# Fitting a Nanobody to a Phage DNA-Binding Protein

The site on this phage DNA-binding protein posed a problem of mixed chemistry. Its helices placed acidic and basic side chains beside hydrophobic ones, so a binder had to cover nonpolar surface without stranding charges away from water.

Target sequence: MNNLINKINHWADSRGLKQADPKIQWMRITEEVGEIRDVLLKPTKFTEPQAALKDAIGDTLVTIIVLVHQLDLDVTECLSVAYEEIKNRKGKMVNGTFVKEEDLKTRESANSSHNSASAIIGD

Starting nanobody: QLQLVESGGGLVQAGGSMRLSCAASGSLSGFIMGWHRQAPGKQRELVAAISDDSIIYDDSVKGRFTISRDNTKNTVYLQMNSLKVEDTAVYYCARYEFHITYETYWGQGTQVTVSS

Every structure and outcome here reflects a computational prediction, not an experiment. Numbering runs sequentially along each chain rather than by an antibody convention.

Initially, the nanobody's CDR1 loop lay against target Met27 and Arg28, CDR2 met the stretch from Lys23 to Glu31, and CDR3 reached Trp11, Arg28 and Glu32. Each trial was compared with the best design so far, called the reference.

## Trial 1: Isoleucine 32 to tyrosine, phenylalanine 98 to tryptophan

For Tyr32 with Trp98, predicted binding was lower. Binder Ile32 in CDR1 had rested on target Met27 and Arg28, and Phe98 in CDR3 on Arg28, Glu31 and Glu32. The variant could not be placed reliably, so crowding by the larger side chains remained a conjecture.

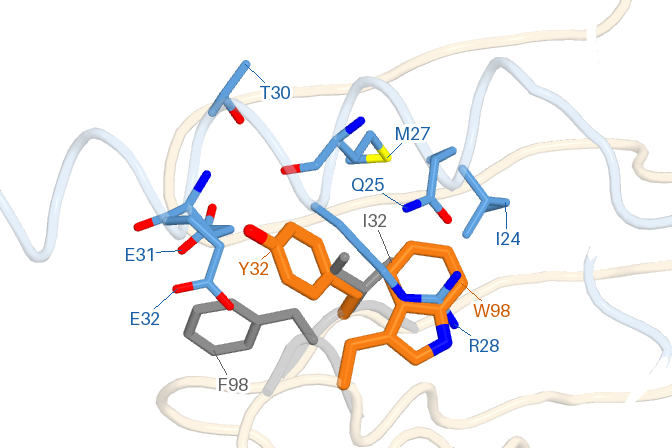
Isoleucine 32 to tyrosine and phenylalanine 98 to tryptophan, overlaid on the earlier pose, with old side chains gray, new ones orange and target residues, including Met27 and Arg28, blue. In every panel, a dashed line is a polar contact in that particular model; the text goes by what most predictions agree on, which may be fewer bonds.

## Trial 2: Glutamate 97 to tyrosine, phenylalanine 98 to valine

The predicted effect of these CDR3 substitutions on binding was neutral. Position 97 still hydrogen-bonded to target Arg28 through its backbone, and Val98 touched the same residues as phenylalanine, suggesting that the ring was dispensable.

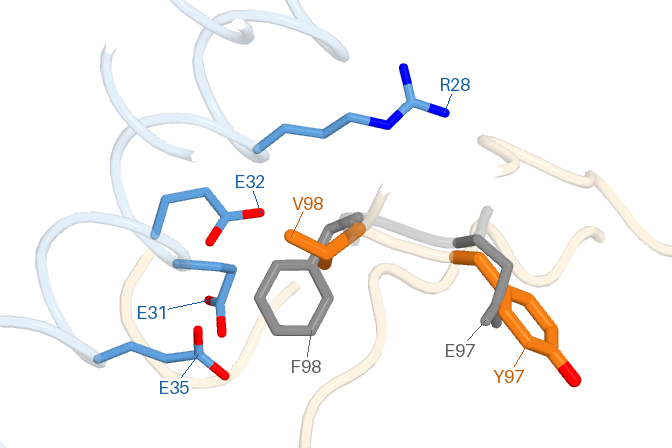
Glutamate 97 to tyrosine and phenylalanine 98 to valine, near target Arg28, Glu31 and Glu32.

## Trial 3: Aspartate 53 to arginine, threonine 101 to proline

Against the reference, Arg53 with Pro101 had the advantage in predicted binding. In CDR2, Asp53 had held a negative charge near target Glu31. Arginine instead formed salt bridges with Glu31 and Asp38 and hydrogen-bonded to the backbone of Gly34. In CDR3, proline gave up threonine's backbone hydrogen bond to target Arg15.

Turning repulsion into attraction was a plausible explanation, although this trial did not separate the substitutions. Both were carried forward.

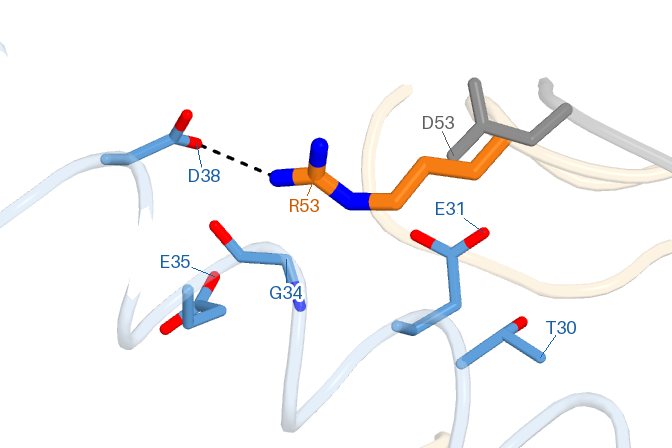
Aspartate 53 to arginine, near target Glu31, Gly34 and Asp38.

## Trial 4: Histidine 99 to tyrosine, threonine 104 to tyrosine

With these two CDR3 tyrosines, computed binding fell. Binder His99 had hydrogen-bonded to target Glu32, while Thr104 had only grazed Arg28. Neither tyrosine found a lasting partner, so losing the histidine's bond may have mattered.

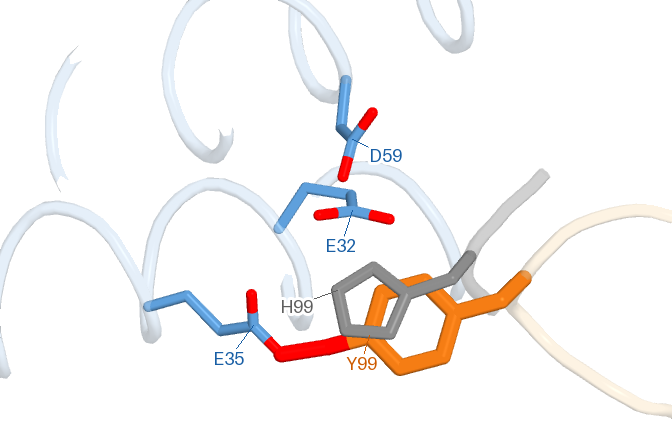
Histidine 99 to tyrosine, near target Glu32, Glu35 and Asp59.

## Trial 5: Isoleucine 50 to phenylalanine, tyrosine 102 to leucine

Phe50 with Leu102 had a neutral effect on modelled binding. Position 50 in CDR2 merely brushed target Met27 either way. In CDR3, leucine lost tyrosine's hydrogen bonds to target Gln25 and Thr63, but stayed against Trp11, Leu17 and Arg28 and gained a backbone bond to Arg28. The hydroxyl therefore seemed replaceable.

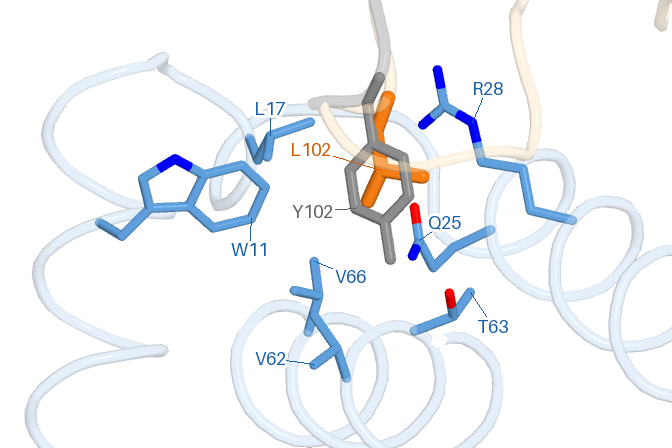
Tyrosine 102 to leucine, among target Trp11, Leu17, Gln25 and Thr63.

## Trial 6: Arginine 53 to lysine, histidine 99 to glycine

Comparing Lys53 and Gly99 with the reference, predicted binding favored the reference. Lysine kept the salt bridge to target Glu31 but lost Asp38 and Gly34, while glycine removed the hydrogen bond to Glu32. Either loss could have been responsible.

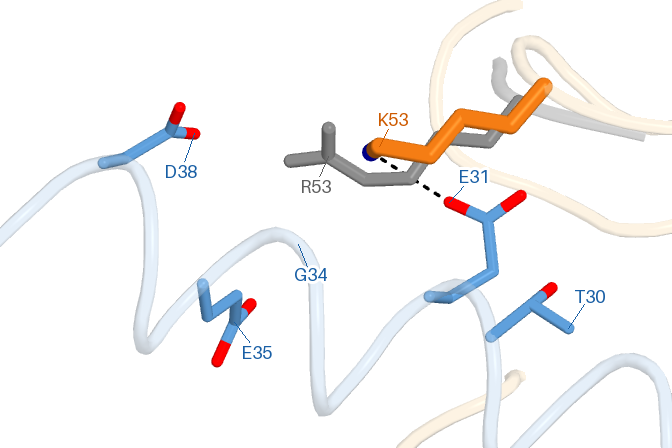
Arginine 53 to lysine, beside target Glu31, Gly34 and Asp38.

## Trial 7: Serine 51 to threonine, isoleucine 100 to leucine

For Thr51 with Leu100, expected binding was lower. Threonine in CDR2 preserved serine's hydrogen bond to target Glu31, and leucine in CDR3 preserved contact with Trp11 and Val62. However, binder Arg53 and Ser54 lost hydrogen bonds to target Glu31 and Thr30, respectively. Threonine's extra methyl group may have shifted CDR2, though leucine could also have contributed.

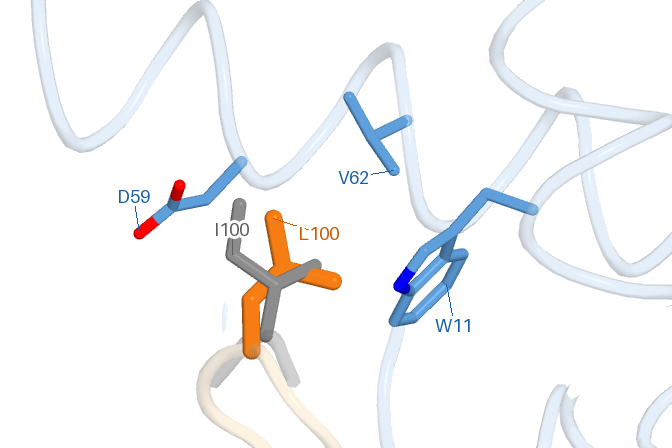
Isoleucine 100 to leucine, near target Trp11, Asp59 and Val62.

## Trial 8: Arginine 53 to tryptophan

The effect of Trp53 on predicted binding was detrimental. Arginine's network with target Glu31, Gly34 and Asp38 disappeared, leaving tryptophan leaning on Arg37. A neutral ring cannot form salt bridges, and this lone substitution supported the value of arginine at the acidic patch.

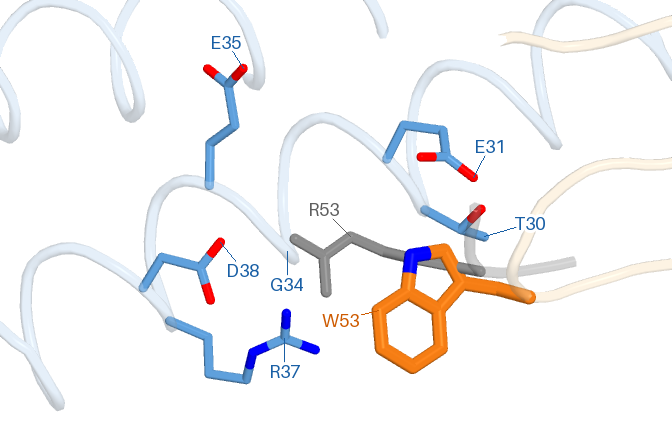
Arginine 53 to tryptophan, near target Glu31, Arg37 and Asp38.

## Trial 9: Phenylalanine 98 to arginine

Arg98 tied with the reference in computed binding. It gave up phenylalanine's contact with target Arg28 and formed salt bridges with Glu32 and Glu35. The new attraction may only have repaid the cost of stripping water from those charges.

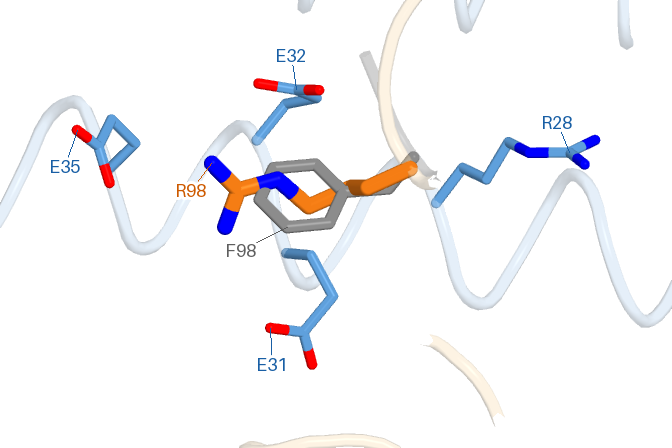
Phenylalanine 98 to arginine, beside target Arg28, Glu32 and Glu35.

## Trial 10: Serine 51 to tyrosine

With Tyr51, modelled binding dropped. The hydrogen bond to target Glu31 survived, but binder Ile32 lost contact with target Arg28, and binder Ala49 with Met27. The bulky ring probably disturbed the fit of its neighbors.

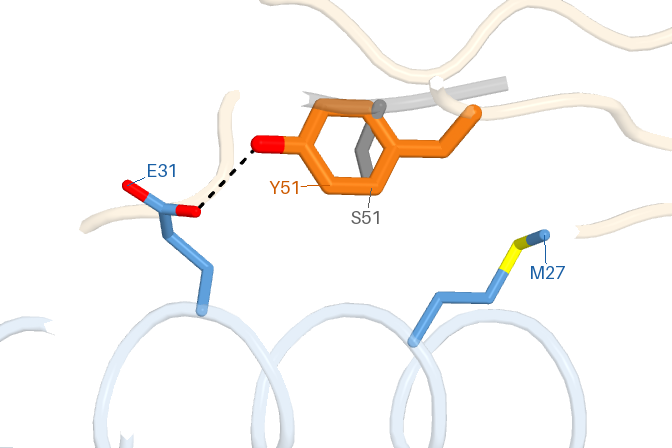
Serine 51 to tyrosine, near target Met27 and Glu31.

## Trial 11: Phenylalanine 98 to isoleucine

Ile98 had a favorable effect on predicted binding and was carried forward. It kept phenylalanine's contacts with target Glu31 and Glu32 while releasing Arg28 and Glu35. Elsewhere, binder Ile32 reached target Ile24, Tyr102 settled against Gln25, and Asp52 gained a backbone hydrogen bond to Glu31.

A compact side chain may have let the loops seat better. Valine had been neutral alongside Tyr97 in an earlier design, however, so smaller size alone was an incomplete explanation.

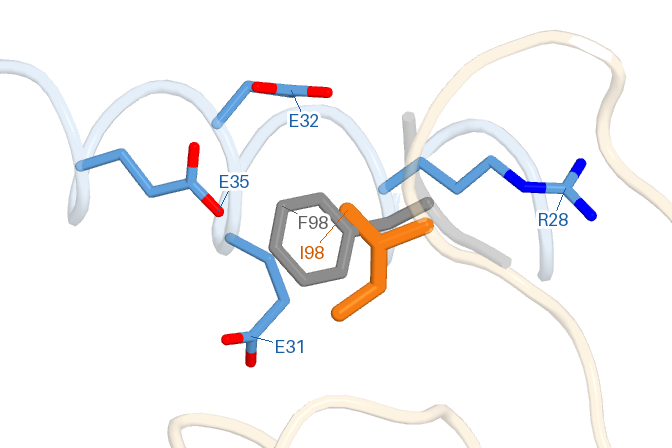
Phenylalanine 98 to isoleucine, beside target Glu31 and Glu32.

## Trial 12: Serine 51 to arginine

Against Arg51, the reference held a large advantage in predicted binding. Arginine replaced serine's hydrogen bond to target Glu31 with a salt bridge, but binder Ile32 and Ala49 lost the same contacts as with tyrosine, and Asp52 lost its backbone bond. Space apparently mattered more here than complementary charge.

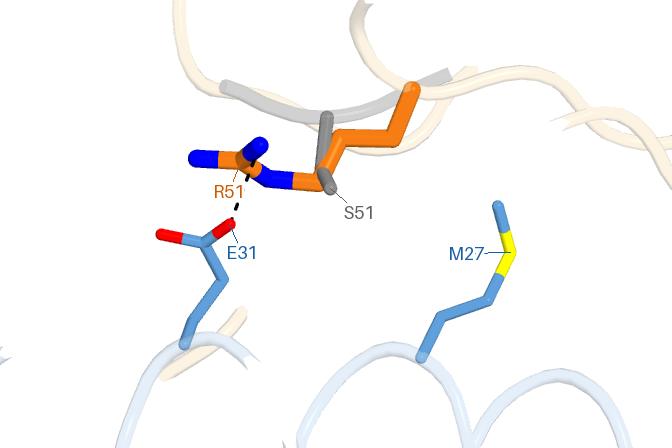
Serine 51 to arginine, near target Met27 and Glu31.

## Trial 13: Isoleucine 100 to proline, tyrosine 102 to phenylalanine

For Pro100 with Phe102, computed binding was higher. Position 100 moved from target Trp11 to Asp59 and Val62, while binder Pro101 took up contact with Trp11. Phenylalanine surrendered tyrosine's hydrogen bonds to target Gln25 and Thr63, but added packing against Val62 and Thr63 and a backbone bond to Arg28.

Adjacent prolines may have stiffened CDR3, and the less polar ring may have suited its largely hydrophobic pocket. Neither substitution was isolated, and both entered the reference.

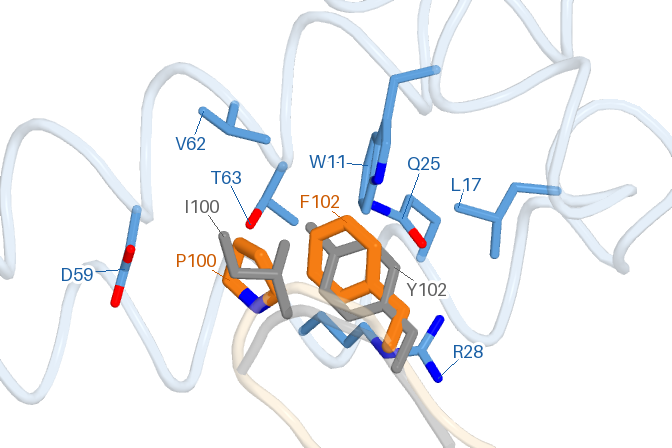
Isoleucine 100 to proline and tyrosine 102 to phenylalanine, among target Trp11, Asp59, Val62 and Thr63.

## Trial 14: Isoleucine 56 to valine

The effect of Val56 on expected binding was neutral. The shorter CDR2 side chain lost target Lys23 but still covered Trp26 and Met27, suggesting that the lysine contact added little. Isoleucine stayed.

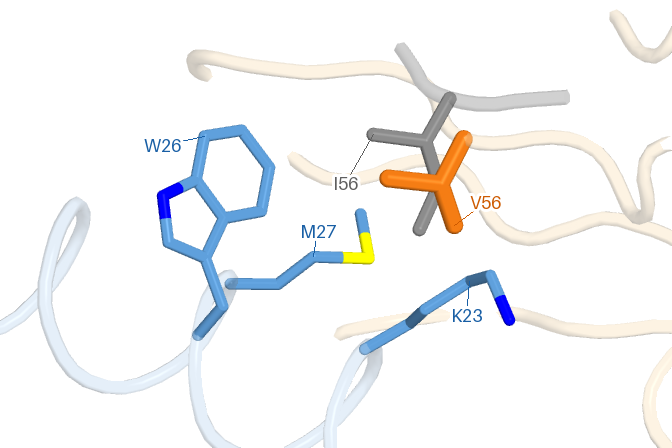
Isoleucine 56 to valine, near target Lys23, Trp26 and Met27.

## Trial 15: Aspartate 52 to serine

Ser52 and the reference were level in predicted binding. Serine replaced an unfavorable CDR2 charge near target Glu31 with hydrogen bonds, but binder Arg53 lost its salt bridge to Asp38. The changes may have cancelled, and aspartate was retained.

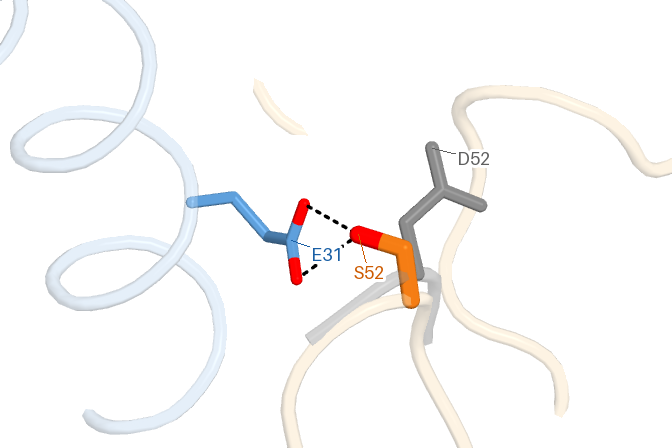
Aspartate 52 to serine, beside target Glu31.

## Trial 16: Glutamate 97 to tyrosine

For Tyr97 alone, modelled binding was steady. Both residues engaged target Arg28 through the backbone, which probably explained why the side chain mattered little. The reference kept glutamate.

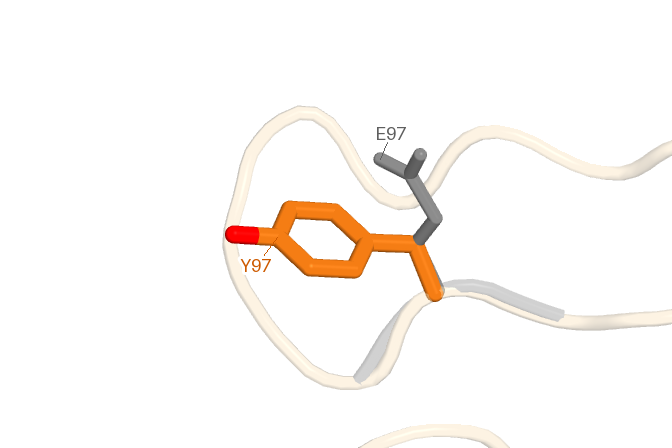
Glutamate 97 to tyrosine, with no target residue close enough to be drawn.

## Trial 17: Proline 100 to arginine

The effect of Arg100 on predicted binding was strongly detrimental. Arginine touched target Trp11 and formed a salt bridge with Asp59, but proline's contact with Val62 vanished, as did a hydrogen bond from binder His99 to Asp59. The long, flexible residue may have altered the loop and competed with its neighbor.

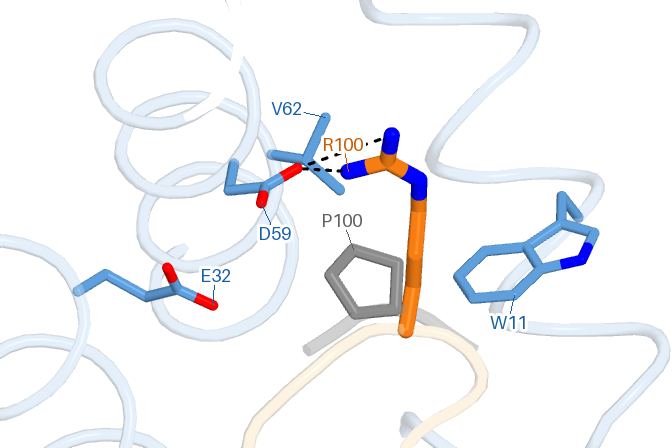
Proline 100 to arginine, near target Trp11, Asp59 and Val62.

## The resulting design

The best design came from trial 13, and its predicted binding was far better than that of the start. It carried Arg53, Ile98, Pro100, Pro101 and Phe102, and its interface was modelled with moderate confidence.

Final sequence: QLQLVESGGGLVQAGGSMRLSCAASGSLSGFIMGWHRQAPGKQRELVAAISDRSIIYDDSVKGRFTISRDNTKNTVYLQMNSLKVEDTAVYYCARYEIHPPFETYWGQGTQVTVSS

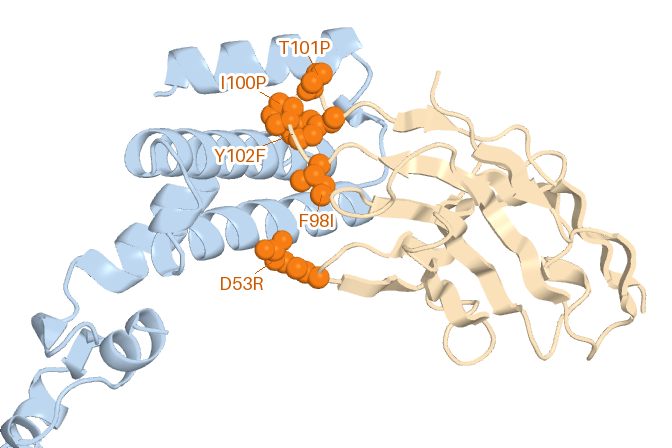
The final complex, with the target pale blue, the binder pale orange and side chains that differ from the start as orange spheres.

## What this target wanted from a binder

In CDR2, the predictions favored arginine at 53, spanning target Glu31 and Asp38, and a small serine at 51. In CDR3, they favored isoleucine at 98, histidine at 99 facing target Glu32, Glu35 and Asp59, and prolines at 100 and 101 together with phenylalanine at 102, which sat among target Trp11, Leu17, Val62 and Val66. Binder Ile32, Ala49, Ile56, Tyr96 and framework Leu46 supplied further packing around target Ile24, Trp26 and Met27.

The predictions argued against enlarging position 51, putting arginine at 100, or combining Tyr32 with Trp98, and every variant that replaced Arg53 or His99 fared worse. A new salt bridge was not sufficient in itself: charge appeared to help only where it fitted without displacing neighboring contacts.